Mutational analysis of a nanobody against a Fic family protein

The target is a Fic family protein from an Omnitrophica bacterium.

Target sequence: MELHKIVLYNFNNKLPGKYRTGYVNLTNTEVQLPSAQMVPIRMKTLLTNINNYGSNPIKKIASDHYEFETIHPFFDGNGRIGRLITNTQLLSKGFPPALIRVEDQYTYYLALSKGDLGNFRMMAQMLSEGILKGYQLMK

Starting nanobody, numbered sequentially rather than by an antibody scheme: QVQLQESGGGLVQAGGSLRLSCAASGNNFRFYAFGWYRQAPGKEREFVAGIRVITTKYADSVKGRFTISRDNAKNTVYLQMNSLKPEDTAVYYCAARRYSSSEAYWGQGTQVTVSS

Structure prediction before any mutation:
Amino acid sequence: MELHKIVLYNFNNKLPGKYRTGYVNLTNTEVQLPSAQMVPIRMKTLLTNINNYGSNPIKKIASDHYEFETIHPFFDGNGRIGRLITNTQLLSKGFPPALIRVEDQYTYYLALSKGDLGNFRMMAQMLSEGILKGYQLMK
Amino acid sequence: QVQLQESGGGLVQAGGSLRLSCAASGNNFRFYAFGWYRQAPGKEREFVAGIRVITTKYADSVKGRFTISRDNAKNTVYLQMNSLKPEDTAVYYCAARRYSSSEAYWGQGTQVTVSS
Repeated sequence: MELHKIVLYNFNNKLPGKYRTGYVNLTNTEVQLPSAQMVPIRMKTLLTNINNYGSNPIKKIASDHYEFETIHPFFDGNGRIGRLITNTQLLSKGFPPALIRVEDQYTYYLALSKGDLGNFRMMAQMLSEGILKGYQLMK
Repeated sequence: QVQLQESGGGLVQAGGSLRLSCAASGNNFRFYAFGWYRQAPGKEREFVAGIRVITTKYADSVKGRFTISRDNAKNTVYLQMNSLKPEDTAVYYCAARRYSSSEAYWGQGTQVTVSS
């Protein structure tokens, strides 16, 4: 089964694993994250619209990447799963997987923070640059 | 890891102001999201304000009265609290989370008491 079919099957009204349930620590408070109770609600909205690309697929994929990382739905592996979702979306639109370097990269965190203001231009630029690197690797 | 130390709490009359500070020790301050949380007696800890790289957010109950800021050069986060009300009385906690992780770090808290 192709990887993007596996990811799309998991988004067919099913959760792609176990969301964080209950509290991350004993204080009943998740620092700078949605509450665990809000995770299923926000993930349902994201997944319902995940294949609706509109006229600007790269901008939509950037916005979805921001939303997934902002929801932070799992205790661990969110960065890896978020990149998997993004690359599955790119493949479905005929692009190669994007080569995105996101761990501890300040520029990436700045792009996420700009998304809080509804500005996805920086994230979309990072995706576009990653797509170009992906084309180079396919050769 | 990061260690957090709050300061600046105290007793203030309603309508007054306080500024809380949260000193962070350790490297990589700029890779952390920070927040202020508070807990009144008999209540659950609640979000007050948060700050990321360039963006802030606030609980509805404090919007327009409180301002969160950060100084990356001093590794310090601030909460400026204006127009204080008795219902703002609580222990205020500074918290940090690295953007790539669910793990959070907490300070010991500082008491804020607003008298009527």

All structures and binding outcomes described here are computational predictions, not measurements.

1. The first trial makes the mutation Tyr99Phe in the nanobody's CDR3, and predicted affinity increases. Both rings rest against target Tyr109, so the mutation removes a hydroxyl while preserving the aromatic contact. A less polar ring may be easier to bury there, although no new contact explains the gain, and binder Ile54 even loses its packing against target Ser113. This variant becomes the working design.

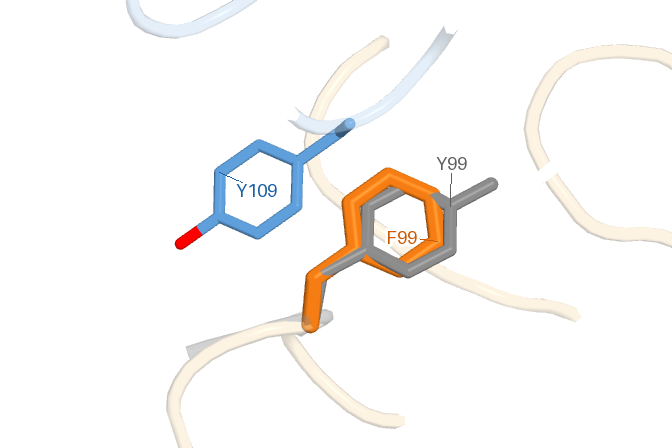
Tyr99Phe beside target Tyr109, with the old side chain in gray, the new one in orange and the target in blue. Dashes in these pictures mark polar contacts in a single prediction; only those that persist from model to model count as bonds in the text.

2. With Arg52Val, Val53Thr and Arg97Val, computed binding goes down sharply, and the variant cannot be placed reliably on the target. In the working design, CDR2 Arg52 forms a salt bridge with target Asp116, while its neighbor Val53 lies among target Tyr106, Tyr109, Leu110 and Ser113. CDR3 Arg97 hydrogen-bonds to the target backbone at Val31 and Gln32. Valine cannot reproduce either arginine's polar interactions, and threonine brings a hydroxyl to a largely hydrophobic patch, so any of the three could contribute.

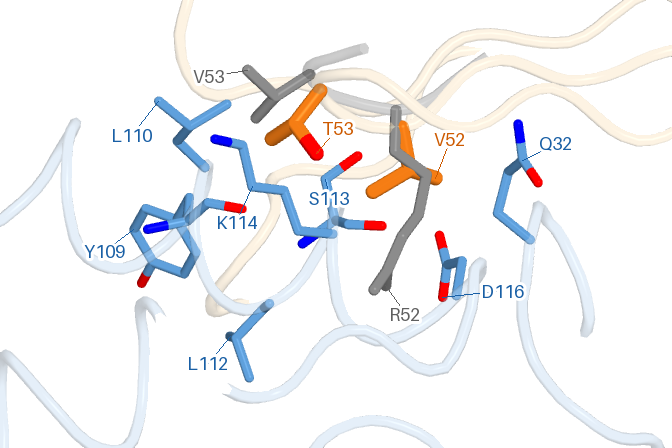
Val53Thr and Arg52Val overlaid on the working design's pose, near target Tyr109, Leu110, Ser113 and Asp116.

3. Phe34Pro, Ala95Leu, Phe99Leu and Tyr105Phe together decrease predicted affinity. Binder Leu95 gains packing against target Val31, Leu99 still meets target Tyr109, and binder position 105 has no lasting contact in either form. In CDR1, however, Pro34 loses the backbone hydrogen bond to target Gln32, and binder Ala33 and Arg97 also lose contacts with that residue. Proline lacks an amide hydrogen and restricts the backbone, making it a plausible but unproven cause.

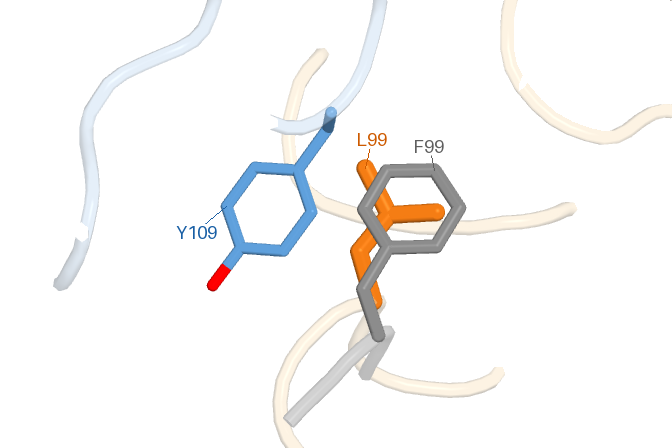
Phe99Leu next to target Tyr109.

4. Computed binding goes down when Arg30Lys, Arg98Pro, Ser100Tyr and Ser102Ala are combined. The clearest change is in CDR3, where Ala102 gives up the serine's hydrogen bonds to target His72 and the backbone of target Phe75. Binder Lys30 stays against target Tyr106, and Tyr100 only skims the surface, as its predecessor does. Binder Pro98 makes no sustained contact but might constrain the loop.

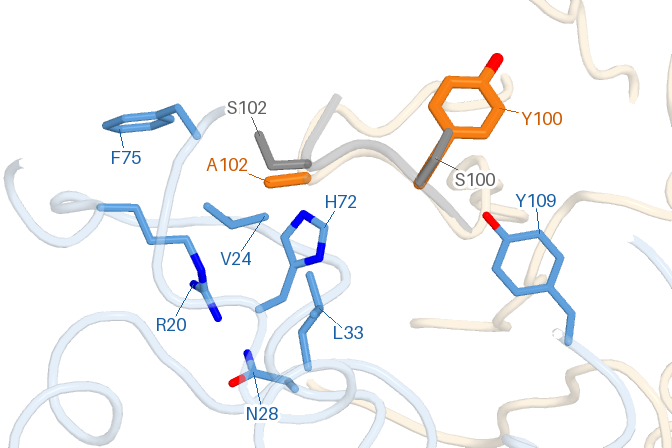
Ser102Ala and Ser100Tyr with target Arg20, Leu33, His72, Phe75 and Tyr109.

5. Phe34Tyr, Arg52Asn, Ile54Val and Ser101Glu bring a large decrease in predicted affinity. No dependable complex emerges, so any explanation rests on the earlier contacts. Asparagine at binder position 52 has no charge to pair with target Asp116, and valine shortens the side chain that position 54 lays against target Leu110 and Lys114. The added hydroxyl in CDR1 and negative charge in CDR3 may also matter.

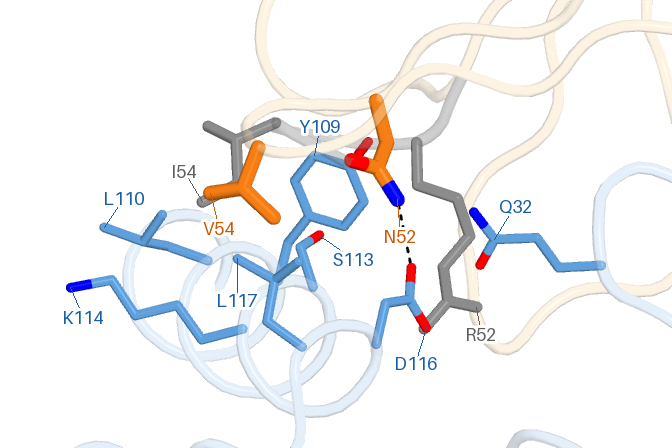
Arg52Asn and Ile54Val near target Leu110, Ser113, Lys114 and Asp116.

6. On its own, Ala96Ile makes computed binding go down. This CDR3 residue only grazes target Val31 as either alanine or isoleucine, so the contacts do not explain the loss. The larger, branched side chain may fit poorly within the nanobody itself, and Ala96 is retained.

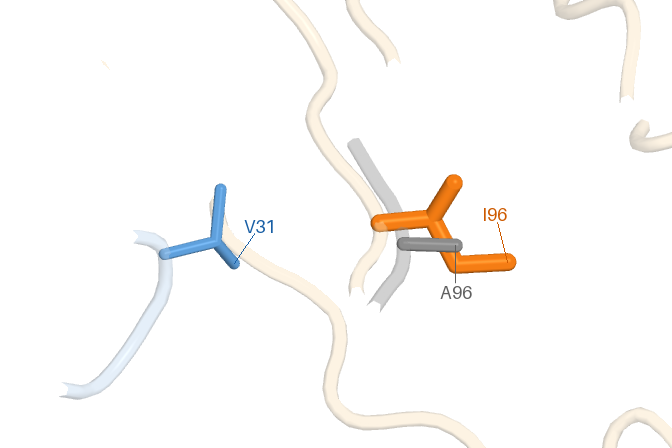
Ala96Ile beside target Val31.

7. This trial combines Thr55Val, Ala95Ser, Ser100Arg and Ser102Arg, and predicted affinity decreases steeply, leaving the binding geometry uncertain. Thr55 in CDR2 hydrogen-bonds to target Ser113 and Asp116, and valine matches its shape but lacks its hydroxyl. In CDR3, two long, positively charged side chains replace small serines near target His72. Lost hydrogen bonds and crowding are both reasonable explanations.

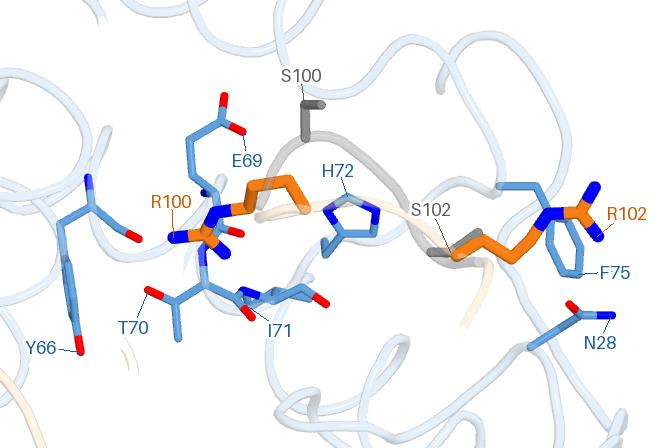
Ser100Arg and Ser102Arg superimposed on the working design's pose, with target Glu69, His72 and Phe75.

8. After Phe34Trp, Ile54Gly and Ser102Asn, computed binding goes down markedly, and no trustworthy arrangement of the two proteins is found. Glycine removes the CDR2 side chain that covers target Leu110 and Lys114, and may loosen the backbone that bonds to target Ser113. The larger residues at binder positions 34 and 102 could also disturb hydrogen bonds to target Gln32 and His72, respectively.

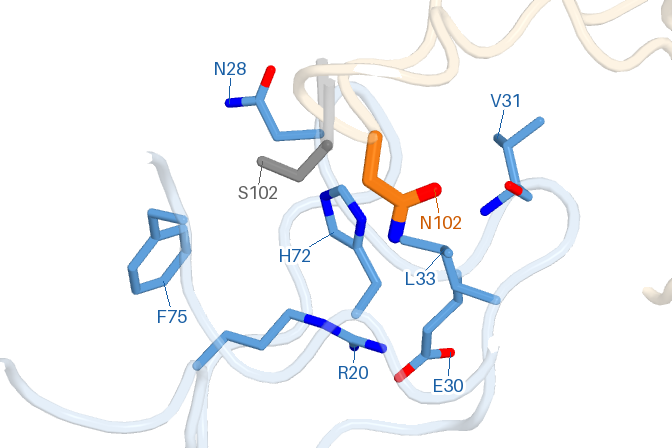
Ser102Asn mapped onto the working design's pose, among target Arg20, Leu33, His72 and Phe75.

9. The single mutation Gly35Lys greatly decreases predicted affinity. Neither residue at this CDR1 position holds a stable contact with the target, yet the nanobody shifts. Binder Ala33, Phe34 and Ile51 all lose their interactions with target Gln32, and new contacts made by binder Ile54 and Ser102 do not compensate. There is probably too little room for lysine in the original arrangement, which shows how a residue can shape an interface without touching the target.

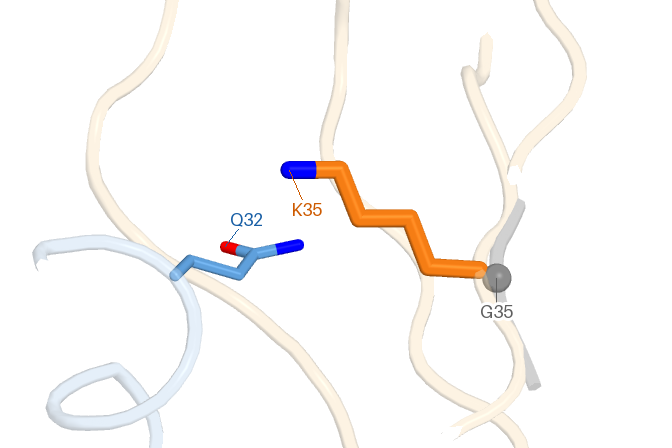
Gly35Lys and target Gln32.

10. Gly35Asp, Gly50Leu, Arg97Ile and Phe99Leu send computed binding far down, with no well-defined complex. Two binder glycines acquire side chains, including the one at position 35 that does not tolerate lysine. Isoleucine also cannot supply the side-chain hydrogen bonds that binder Arg97 makes to target Val31 and Gln32. Several mutations may therefore disrupt the fit to the same target loop. The working design still carries only Tyr99Phe.

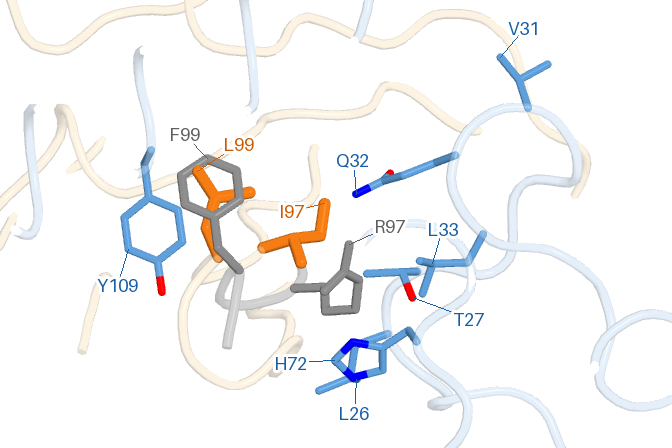
Arg97Ile and Phe99Leu with target Val31, Gln32, Leu33 and Tyr109.

11. With Ala33Asp, Thr55Ser, Ser100Thr and Ser101Asn, predicted affinity increases. In CDR1, Asp33 exchanges alanine's packing against target Gln32 for backbone and side-chain hydrogen bonds to target Tyr109. Binder Tyr32 and Arg52 also engage that tyrosine, while Phe31 leaves it and Ile51 loses its bond to target Gln32. Binder Ser55 preserves the threonine's contacts and adds a hydrogen bond to the backbone of target Ser113, whereas Thr100 and Asn101 remain peripheral. The new hydrogen bonds probably help, although no mutation is isolated. All four enter the working design.

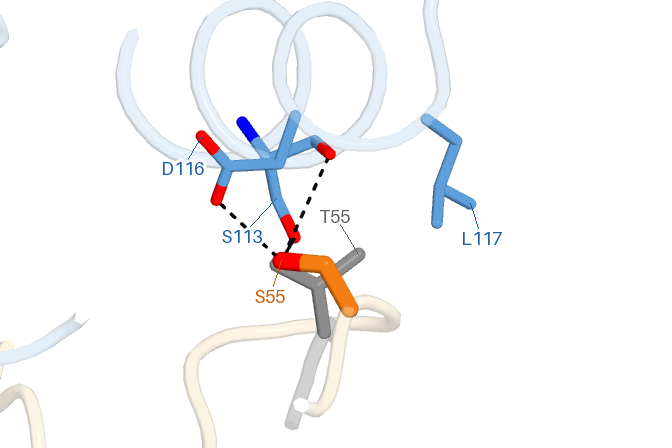
Thr55Ser beside target Ser113, Asp116 and Leu117.

12. Arg30Lys alone leaves computed binding essentially unchanged. Either CDR1 side chain lies against target Tyr106, suggesting that this contact does not need arginine's guanidinium group. The working design stays as it is.

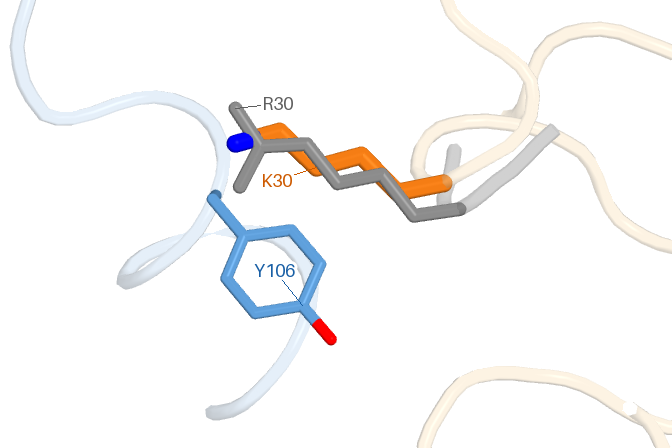
Arg30Lys next to target Tyr106.

13. Ile51Arg, in CDR2, has little effect on predicted affinity. A glancing contact with target Val31 gives way to an equally faint one with target Gln32, and binder Phe99 picks up target Gln105. Tolerance of such a different side chain suggests that it contributes little to the interface. Ile51 is kept.

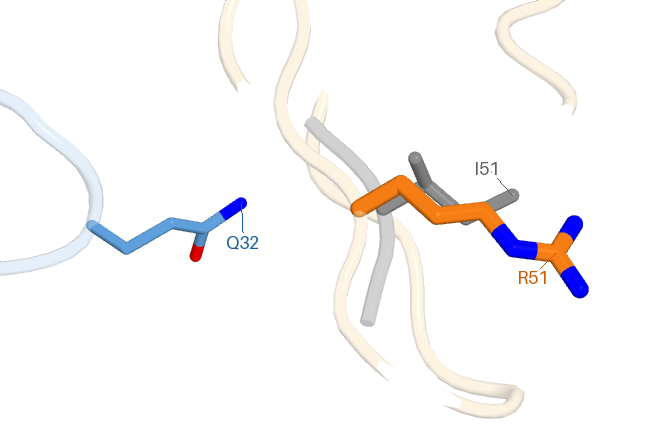
Ile51Arg near target Gln32.

14. Phe99Val makes computed binding go down substantially. In the working design the ring spans target Tyr108, Tyr109 and Leu112, but valine reaches only the latter two. Binder Tyr32 and Asp33 also lose their hydrogen bonds to target Tyr109, and added contacts from binder Phe31 and Tyr37 do not make up the difference. The phenylalanine appears both to cover the helix surface and to support the neighboring polar contacts, and it is retained.

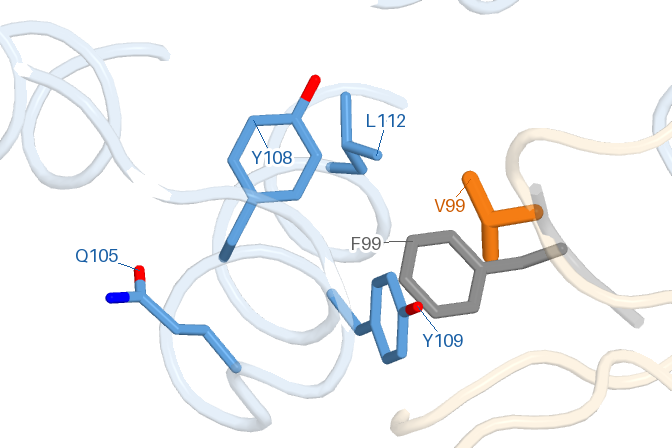
Phe99Val with target Gln105, Tyr108, Tyr109 and Leu112.

15. When Phe31Trp, Ile51Met, Phe99Leu and Ser102Arg are introduced, predicted affinity decreases sharply and the nanobody's placement becomes unreliable. Loss of the ring at binder position 99 is again a candidate cause. In addition, arginine replaces the serine that bonds to target His72 and Phe75, and tryptophan enlarges a CDR1 residue already seated against target Gln105 and Tyr106.

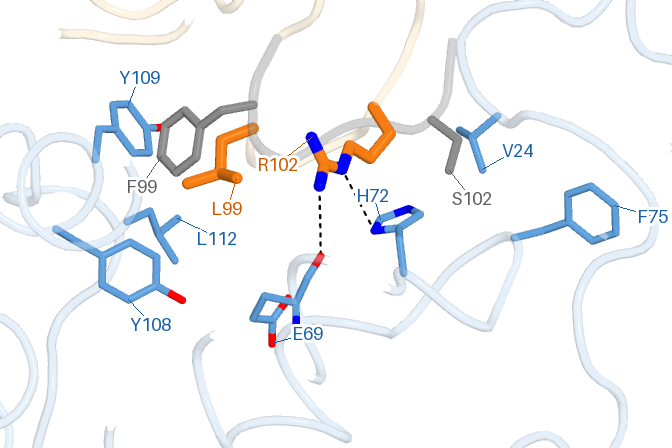
Ser102Arg and Phe99Leu near target His72, Phe75, Tyr108, Tyr109 and Leu112.

16. Phe34Val, Val53Trp and Phe99Lys drive computed binding far down, and no convincing complex results. Tryptophan may be too large for the site that binder Val53 occupies among target Tyr106, Tyr109, Leu110 and Ser113. Lysine, meanwhile, would bring a charge to the mostly hydrophobic surface beneath binder Phe99. None of these mutations is carried forward.

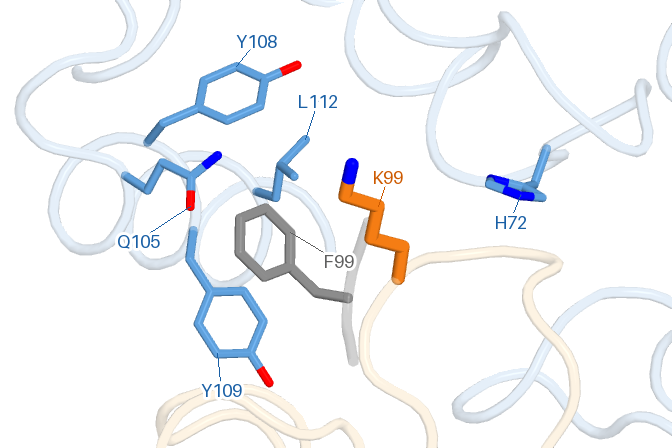
Phe99Lys overlaid on the working design's pose, beside target Gln105, Tyr108, Tyr109 and Leu112.

17. With Arg30Lys, Phe34Met and Ser102Tyr, computed binding goes up. Binder Tyr102 trades the serine's hydrogen bonds for broader packing against target Arg20, Glu30, Leu33 and Phe75. Met34 restores a backbone hydrogen bond to target Gln32, framework Tyr37 bonds to the backbone of that same residue, and framework Trp106 reaches target Thr29. Since Arg30Lys alone is neutral, the gain probably comes from the new ring, the more flexible methionine, or both. All three mutations join the working design.

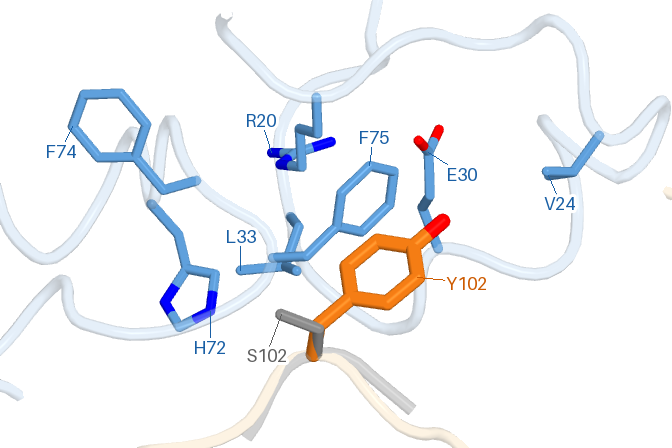
Ser102Tyr among target Arg20, Glu30, Leu33, His72 and Phe75.

18. Lys30Glu leaves predicted affinity about level. Despite the reversed charge, the binder residue still leans on target Tyr106, and Phe99 adds a contact with target Gln105. Arginine, lysine and glutamate all have an aliphatic stretch, which may be all that the target ring requires. Lys30 remains.

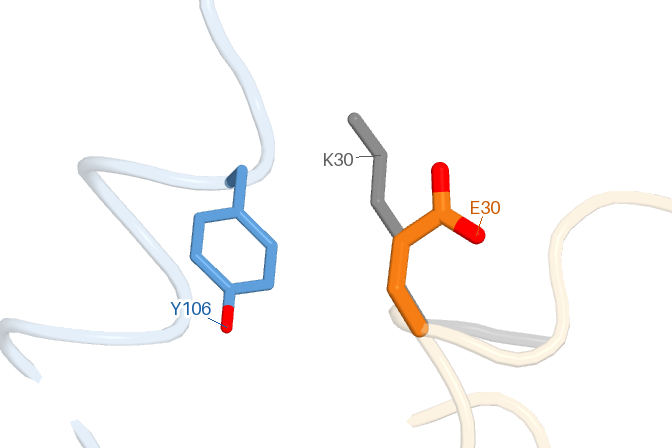
Lys30Glu beside target Tyr106.

The best design overall is that of trial 17, whose predicted affinity is far above that of the starting nanobody and whose interface is modelled with confidence. It carries Arg30Lys, Ala33Asp, Phe34Met, Thr55Ser, Tyr99Phe, Ser100Thr, Ser101Asn and Ser102Tyr.

Final sequence: QVQLQESGGGLVQAGGSLRLSCAASGNNFKFYDMGWYRQAPGKEREFVAGIRVISTKYADSVKGRFTISRDNAKNTVYLQMNSLKPEDTAVYYCAARRFTNYEAYWGQGTQVTVSS

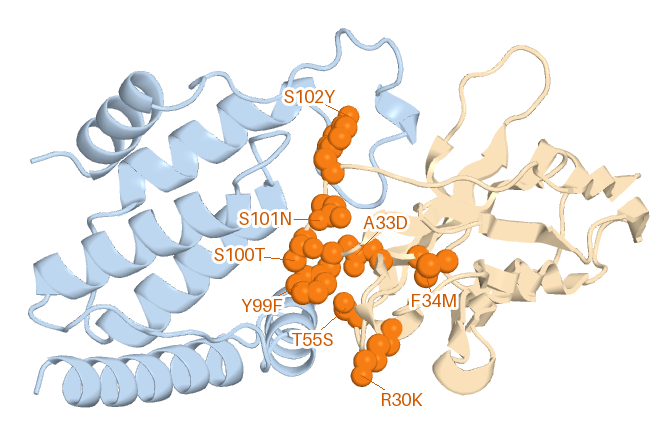
The final complex, with the target in pale blue, the nanobody in pale orange and the side chains that differ from the start as orange spheres.

The predictions favor a binder that holds both the target's helical surface from Gln105 to Leu117 and its loop around Val31 and Gln32. On the helical side, the best-supported preference is phenylalanine at binder position 99, which outperforms tyrosine and valine in single mutations. Around it, the favored design uses Asp33 to hydrogen-bond to target Tyr109, hydrophobic Phe31, Val53 and Ile54 for packing, a positive Arg52 opposite target Asp116, and a small hydroxyl residue at position 55 for target Ser113 and Asp116. On the loop side, it uses hydrogen bonds from binder Tyr37, Arg97 and the Met34 backbone, with an aromatic Tyr102 against target Leu33 and Phe75. These further preferences are less certain, because they rest on contacts and grouped mutations.

Binder positions 30 and 51 tolerate the single mutations tried. The predictions disfavor bulk in place of Gly35 or Ala96, and every variant that loses the ring at position 99 has lower computed binding. With the same caution about grouped mutations, they also argue against removing Arg52 or Arg97, shrinking Ile54, making Val53 polar or much larger, and placing proline at position 34 or arginine at position 102.